Mutational analysis of a nanobody designed against an archaeal 7-cyano-7-deazaguanine synthase

The target was 7-cyano-7-deazaguanine synthase from Archaea. The site comprised two helical segments, one near the N terminus and one much later in the chain, together with neighboring loop and strand residues. The binder was a nanobody (VHH). All structures and changes in binding described here came from a computational model that evaluated predicted interfaces, and none was measured.

Target sequence: MSGSVVLLSSGLDSVVALKVALDEFDDILCLTFDYGQRAREREIERSKRIASHYDLAHRVIELSWLKSFGGALTDGSSLPEMSTVRLNDEPLTRESAKAVWVPARNLVFIAIAASFAENQSYDAIVTGFNREEALTFPDNSPEFIKSFNELLEHATLNHPYLYAPLGDLEKFEIVQRGVEIGAPLELSWSCYNEGPLPCGVCESCVRRKRAFDLAGFRDPTKVL

Starting nanobody sequence: QVQLVESGGGLVQAGGSLRLSCVVSGSTERIITQGWYRQAPGKQRELVAAITRDDIPNYVDSVKGRFTISKDNAKKTVYLQMNSLKPEDTADYFCNLLFGSKGAQRVWGQGTQVTVSS

The predicted pose of the binder on its target:
Amino acid sequence: MSGSVVLLSSGLDSVVALKVALDEFDDILCLTFDYGQRAREREIERSKRIASHYDLAHRVIELSWLKSFGGALTDGSSLPEMSTVRLNDEPLTRESAKAVWVPARNLVFIAIAASFAENQSYDAIVTGFNREEALTFPDNSPEFIKSFNELLEHATLNHPYLYAPLGDLEKFEIVQRGVEIGAPLELSWSCYNEGPLPCGVCESCVRRKRAFDLAGFRDPTKVL
Amino acid sequence: QVQLVESGGGLVQAGGSLRLSCVVSGSTERIITQGWYRQAPGKQRELVAAITRDDIPNYVDSVKGRFTISKDNAKKTVYLQMNSLKPEDTADYFCNLLFGSKGAQRVWGQGTQVTVSS
């Protein structure tokens, strides 16, 4: 009986990755991390809703000590507004990445997930890493995945593996895959900000809009 | 070895209809979806419609309401009924299976040309 721990952040990529895991594994444990991120309440609420939709076990892991590490320079008070044209501006895109960087974040998340996977005797740790983010964030890269899998051979007794089923896909291809396999995209939350609706202007919202436009699908979520 | 053979393409006037068929042969374990993609000249291959193993159909917005995907498990055949065809529907149409364990894999047909004249 196969199983996996799925890192569920309620974003588009993690929701599609969850549906991939549902098609490939018999048992699923979802993990959502609360590390003081700007949209944490919405992320947790949507992740609970998504896990409940599939009747899946779900744990919210509080990492309050990370709050002071990430976003200190930006303090969460202001993020750059983006447009589709500005997404191609590499200096501006790098500035946005620095604003949201949390030191060693994925290393910490995946190490925690590995402990759960070993305890449950599950085969895999599933993440929504995609091709675009792999170019921007070193802890999403193929080399990071390879190195972490080598580490797991030594760090665990039952050797769960890190699995990024969307790793070769751009955002629009993830939308296509999600529609194709029936992922519940309407339940996802991509916005960096909290509010009754996604803001429509942060980098995450703009990248989501571009992805749905390129994929040929109307985004089922509303925007302010 | 899984093979997909498409048929039903051709030339049709705008407003007309075509029905594409895709016969699946060989052993397929753990089918996730069966579907259709299309590729117009100079464009990337795009999803048109897919049907999950639970018989849930999904469509790209530009064909919703005009195209219907269905399957006949006894005949191992997937159909795409295309109604109210427009010149922008002109493309090569490819049958596709998405299936696998430990990572999704795809099998493609050779394609069938659909040309919609104005």

Residues were numbered sequentially along each chain, without an antibody numbering scheme. In the starting model, target Glu180 formed hydrogen bonds with nanobody Thr33 and Tyr37, lay against Leu47 and Ala50, and made a salt bridge with Arg106. Nanobody Ile32 contacted target Asp23 and Ile181, and nanobody Arg53 paired with the same aspartate. Framework residues Val60 and Asp61 met the target loop running from Gly216 to Arg218. Each variant was made from the best design so far, initially the starting nanobody, and compared with it.

The CDR2 mutation A50L was predicted to strongly destabilize the complex. The methyl group of Ala50 had rested against target Glu180, and with leucine in its place no reliable binding pose was obtained. There was probably too little room beside the glutamate for a larger, branched side chain.

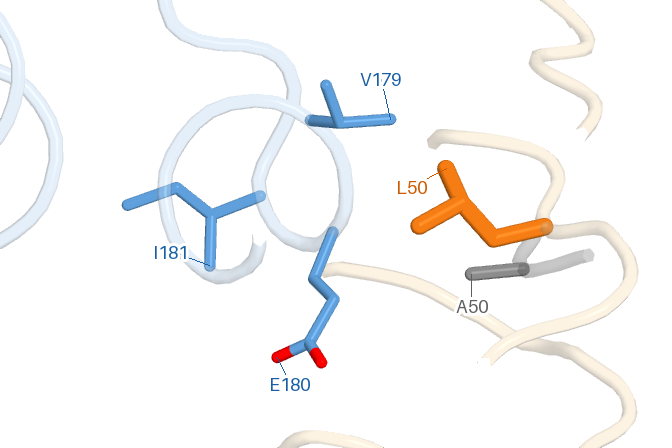
A50L near target Val179, Glu180 and Ile181, with the old side chain in gray, the new one in orange and target residues in blue. The close-ups each come from a single predicted structure, whose polar contacts are dashed; some don't hold up in repeat predictions, and the text doesn't count them.

T33R/L98S/A104P was computed to be highly unfavorable. In CDR1, Thr33 had hydrogen-bonded to target Glu180 and packed against it and Ile181, whereas Leu98 and Ala104 in CDR3 had only grazed the target. Arginine can pair with glutamate but may have been too long for this position. The variant could not be placed with confidence, and the effects of its three mutations could not be separated.

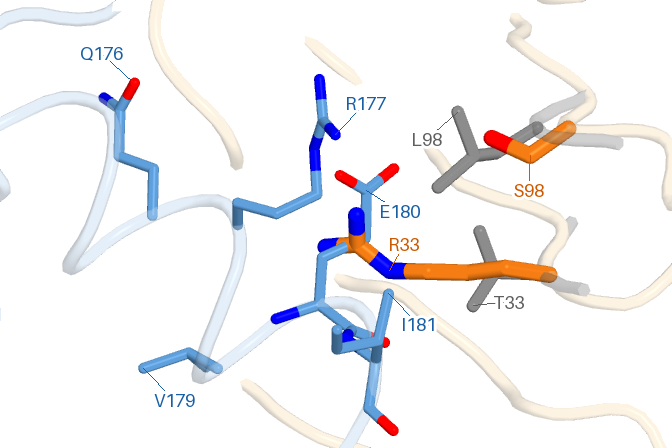
T33R and L98S with target Gln176, Arg177, Val179, Glu180 and Ile181.

For T33I alone, the prediction was a large destabilization. Isoleucine retained the branching of threonine but added bulk and lacked a hydroxyl to offer target Glu180. The model gave no dependable pose, so crowding and loss of the hydrogen bond both remained possible explanations.

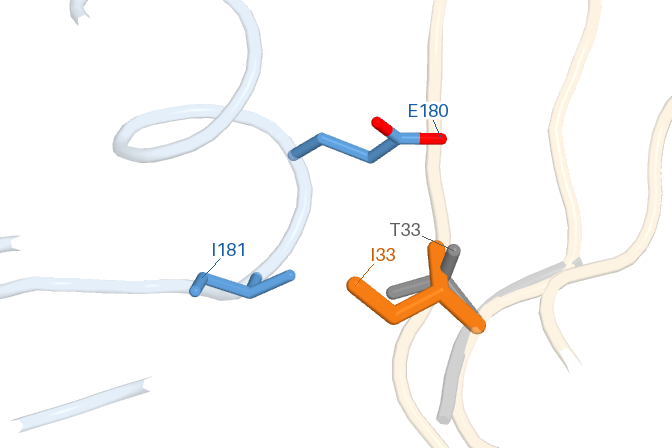
T33I beside target Glu180 and Ile181.

A50G was computed to be very unfavorable. It removed the methyl group that had touched target Glu180, and the binding mode became uncertain. Together with A50L, this suggested a closely fitted space at nanobody position 50, which leucine overfilled and glycine left empty. Glycine may also have loosened the local backbone.

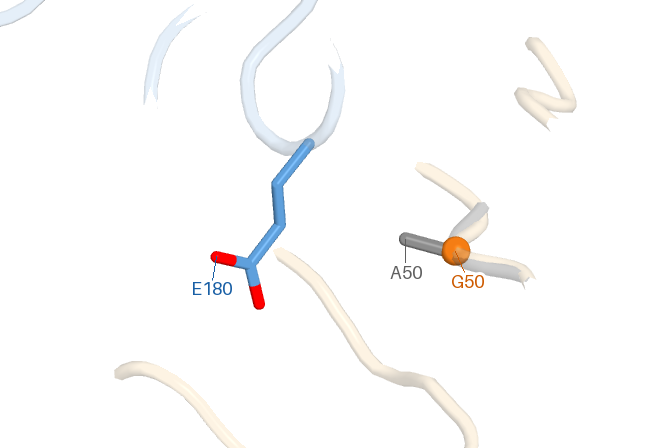
A50G beside target Glu180.

The combination Y59K/A104G/R106W was predicted to destabilize the complex substantially. Tyr59 in CDR2 and Ala104 in CDR3 had made only marginal contacts, but nanobody Arg106 had formed a salt bridge with target Glu180 while lying near the positive charge of target Arg177. Tryptophan would remove both the attraction and the repulsion. Losing the salt bridge was a plausible cause, although the other mutations and the lack of a reliable pose left this open.

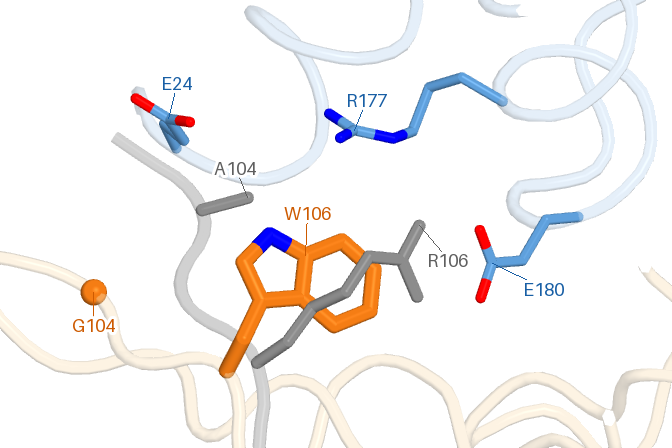
R106W and A104G with target Glu24, Arg177 and Glu180.

The CDR1 mutation T33S was predicted to stabilize the complex. Threonine had hydrogen-bonded to target Glu180 and touched Ile181, whereas serine bonded to the Glu180 backbone and stayed in contact with that residue. Elsewhere, nanobody Leu47 gained contact with target Val179, and nanobody Thr52 with Ile181. Removing a methyl group while retaining the hydroxyl may have let the nanobody settle closer to the helix. This variant became the best design so far.

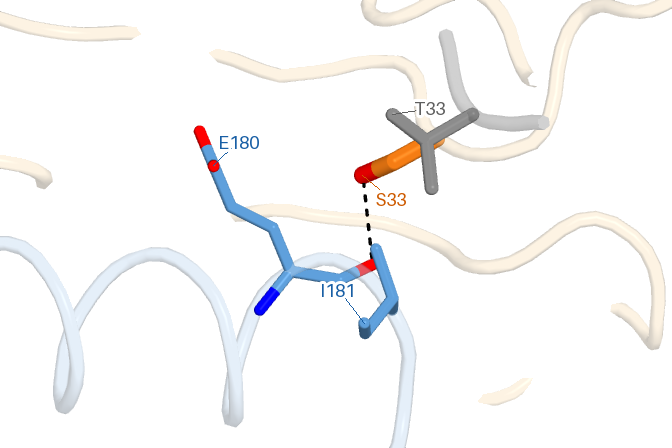
T33S beside target Glu180 and Ile181.

On the T33S background, K102Y in CDR3 was computed to be unfavorable. Both lysine and tyrosine lay against target Tyr161, so the aromatic ring found no additional partner. The contacts did not explain the decline, and lysine was retained.

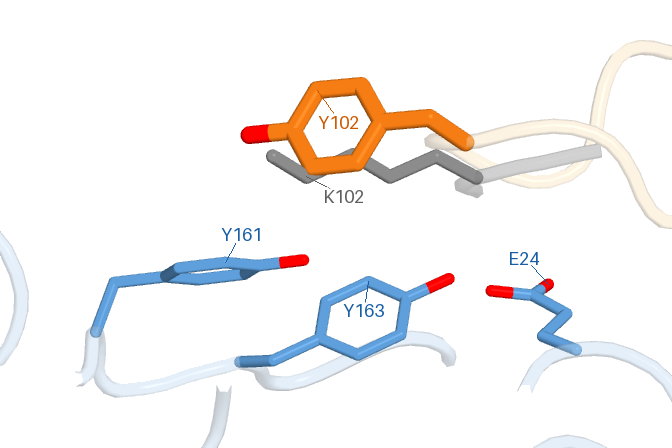
K102Y with target Glu24, Tyr161 and Tyr163.

I32L/S33N/G103N was predicted to destabilize the complex markedly. In CDR1, Ile32 had contacted target Asp23 and Ile181, and Ser33 had bonded to the Glu180 backbone. In CDR3, the backbone of Gly103 had hydrogen-bonded to target Glu24 and Tyr163. No trustworthy arrangement emerged for the variant. Asparagine may have been too large at position 33 or ill suited to the loop at position 103, but neither effect was isolated.

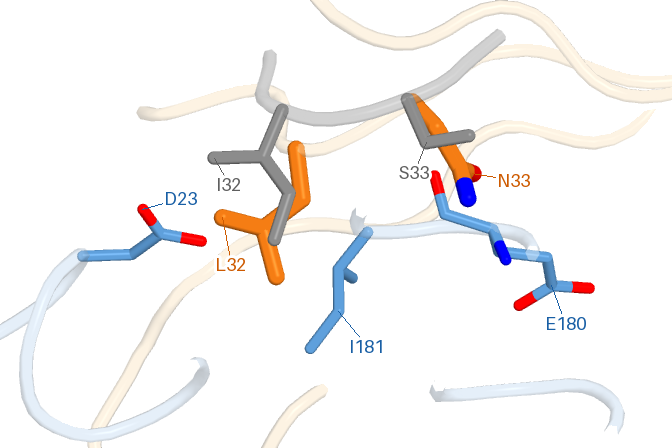
I32L and S33N with target Asp23, Glu180 and Ile181.

G100S, in CDR3, was computed to be favorable. Glycine had only brushed target Asp23 and Glu24, whereas serine lay against Asp23 and hydrogen-bonded to its backbone. Nanobody Leu98 also gained contact with target Glu180. A short polar side chain appeared able to reach this acidic stretch of helix without crowding it. G100S was carried forward with T33S.

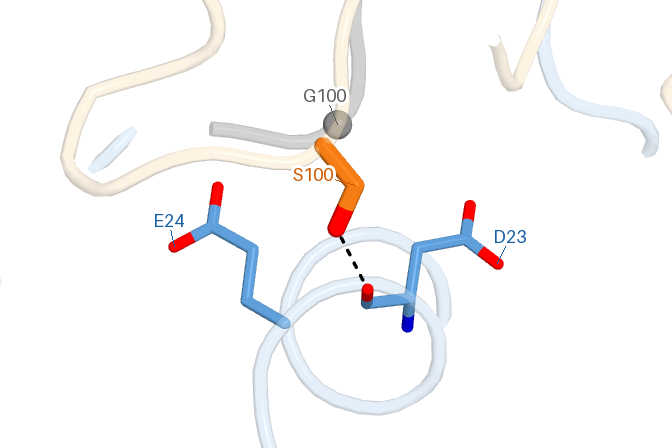
G100S beside target Asp23 and Glu24.

The nearby mutation L98F was predicted to strongly destabilize the complex. Leucine had packed against target Arg177 and Glu180, while phenylalanine contacted Arg177 and Ile181. Nanobody Ser33 also lost its packing against Glu180, although Ser100 gained a hydrogen bond to target Glu24. The rigid ring probably disturbed the fit around Glu180 by more than the new bond could repay.

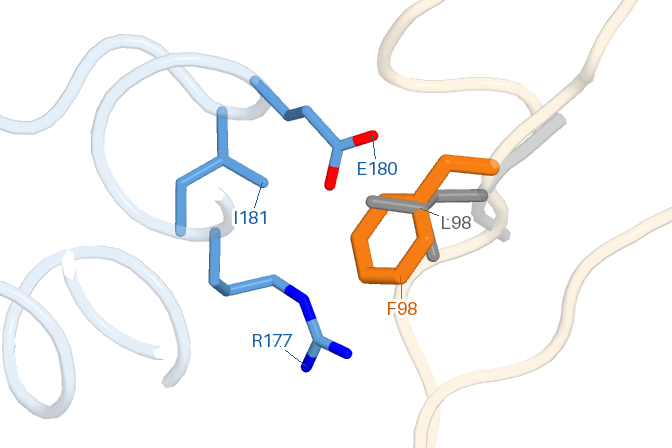
L98F with target Arg177, Glu180 and Ile181.

A50H/G103N/R106H was computed to be highly unfavorable. Nanobody Ala50 and Arg106 had both engaged target Glu180, and the Gly103 backbone had bonded to target Tyr163. The new contacts could not be assigned reliably. Histidine was probably too bulky at position 50, as inferred for leucine, and at position 106 its short, mostly neutral side chain would be a poor substitute in a salt bridge. Any of the three mutations could have contributed.

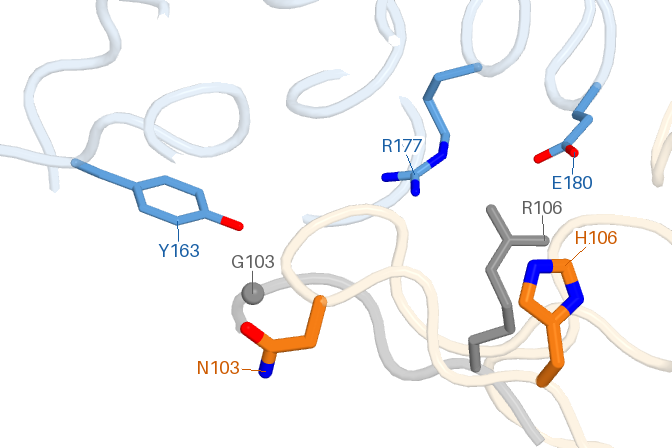
R106H and G103N with target Tyr163, Arg177 and Glu180.

In CDR1, E29P was predicted to destabilize the complex. Neither glutamate nor proline made a persistent contact with the target, yet nanobody Leu98 lost its contact with target Glu180. The effect was presumably indirect, perhaps arising from the restriction that proline places on a loop's backbone.

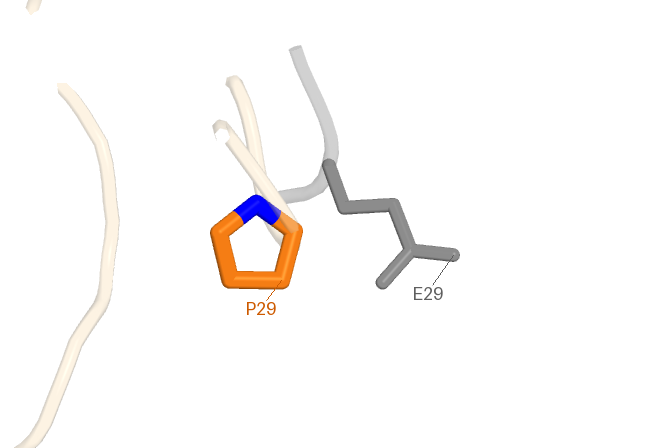
E29P in the nanobody, with no target residue close enough to be drawn.

For T52I/N58H/S100K, the computed change was very unfavorable. In CDR2, Thr52 had touched target Ile181 and Asn58 had bonded to the backbone of target Val179, while Ser100 in CDR3 had bonded to the backbone of target Asp23. Each mutation enlarged a small polar residue at the interface, so crowding was a reasonable inference, though the pose was too uncertain to locate it.

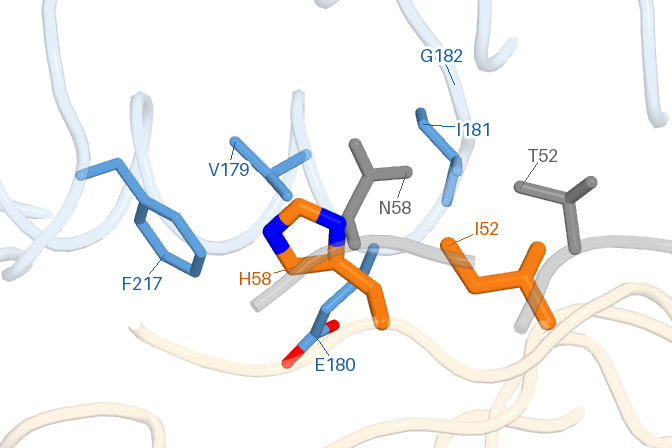
T52I and N58H with target Val179, Glu180, Ile181, Gly182 and Phe217.

S100V/G103D/R106E was predicted to destabilize the complex severely. These CDR3 positions had supplied hydrogen bonds to target Asp23 and Tyr163 and the salt bridge to Glu180, and the variant had no well-defined binding mode. Valine lacked the serine hydroxyl, and the two new carboxylates would face a surface already carrying Asp23, Glu24 and Glu180. Charge repulsion probably contributed, although it was not tested separately.

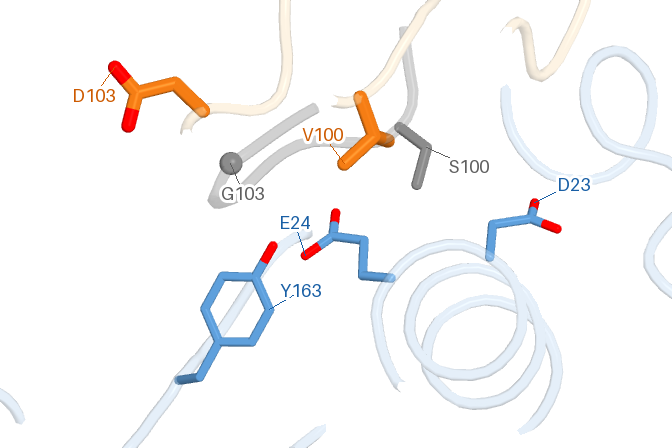
S100V and G103D with target Asp23, Glu24 and Tyr163.

The single mutation T52L was computed to be strongly unfavorable. Nanobody Thr52 had rested against target Ile181, and the leucine variant could not be positioned reliably. Although leucine and isoleucine are chemically compatible, the space at the end of this target helix may have been too shallow for the longer side chain.

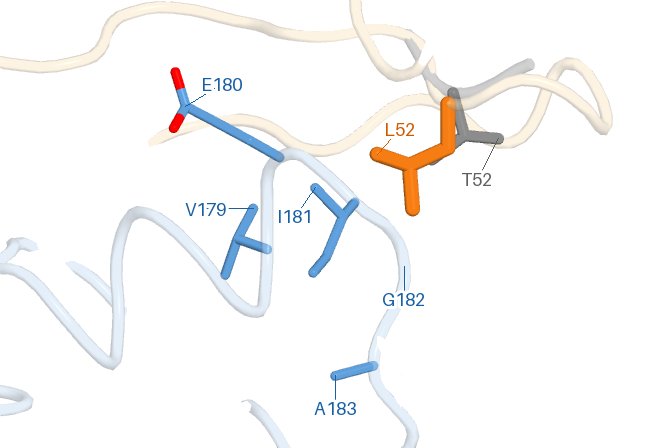
T52L with target Val179, Glu180, Ile181, Gly182 and Ala183.

I32M/T52S/A104V was predicted to stabilize the complex. Nanobody Met32 kept the contacts of isoleucine with target Asp23 and Ile181 and also reached Val20, as a longer, flexible side chain might. Ser52 preserved the contact with Ile181, and Val104, like alanine, only skimmed the target. New salt bridges joined nanobody Arg30 to target Asp26 and nanobody Asp54 to target Lys19, and nanobody Arg53 gained packing against Asp23. In exchange, nanobody Leu47 lost contact with target Gln176, and Gly103 lost its backbone hydrogen bond to target Tyr163. Closer engagement of the target's N-terminal region may have accounted for the gain, but no single mutation could be credited. All three were carried forward.

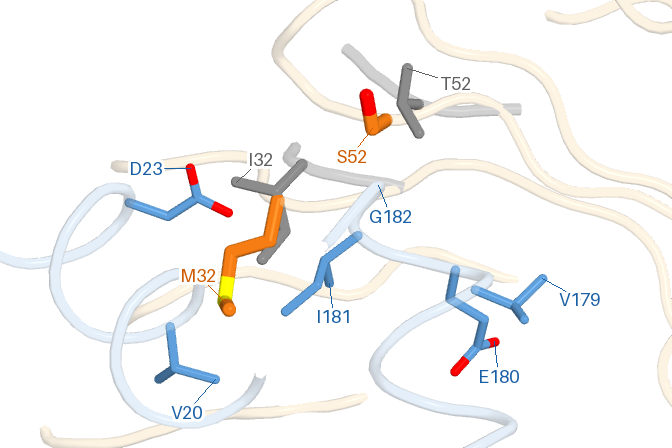
I32M and T52S with target Val20, Asp23 and Val179 through Gly182.

N58S, in CDR2, was computed to be roughly neutral. Like asparagine, serine lay against target Val179 and hydrogen-bonded to its backbone, suggesting that either small polar residue could fill this role. The best design so far kept Asn58.

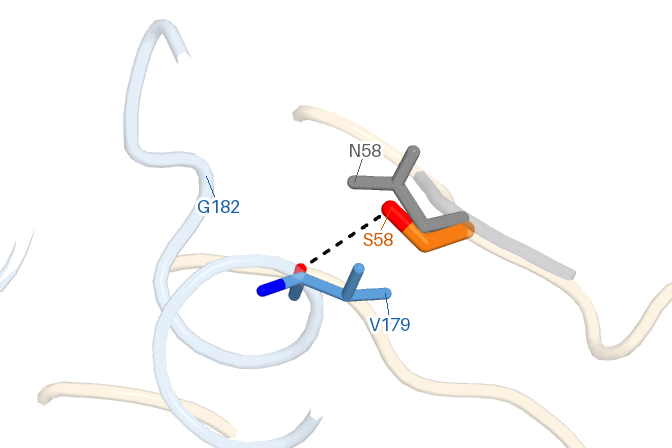
N58S beside target Val179 and Gly182.

The best design overall was I32M/T33S/T52S/G100S/A104V. Together, these mutations were predicted to stabilize the complex greatly relative to the starting nanobody, and the interface was modelled with confidence.

Final nanobody sequence: QVQLVESGGGLVQAGGSLRLSCVVSGSTERIMSQGWYRQAPGKQRELVAAISRDDIPNYVDSVKGRFTISKDNAKKTVYLQMNSLKPEDTADYFCNLLFSSKGVQRVWGQGTQVTVSS

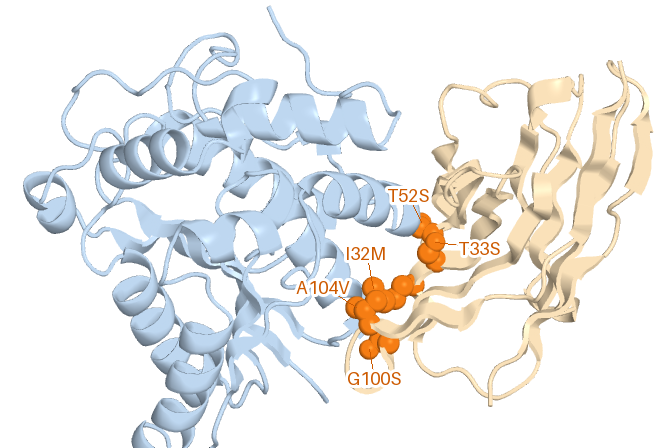
The whole final complex, with the target in pale blue, the nanobody in pale orange and side chains that differ from the start as orange spheres.

Overall, the predictions favored a binder that closely surrounded target Glu180. In the final model this meant hydrogen bonds from nanobody Ser33 and Tyr37, a salt bridge from Arg106, and nonpolar contacts from Leu47 and Ala50, although Tyr37 and Leu47 were never varied and Arg106 was changed only in combinations. Small side chains were preferred along this target helix: serine at nanobody position 33, alanine at 50, serine or threonine at 52 against Ile181, and asparagine or serine at 58 for the Val179 backbone. Leucine suited position 98, beside target Arg177. Toward the target's N-terminal helix, the favored design placed a flexible hydrophobic residue at 32, charged partners for target Lys19 and Asp26, and a serine at 100, whose hydrogen bond went to target Glu24 in the final model.

The predictions disfavored larger side chains at nanobody positions 33, 50, 52 and 98, as well as glycine at 50, proline at 29 and tyrosine at 102. With less certainty, because the evidence came from combined mutations, they also argued against replacing Arg106 or Gly103 and against adding negative charge to CDR3 opposite the acidic residues of the site.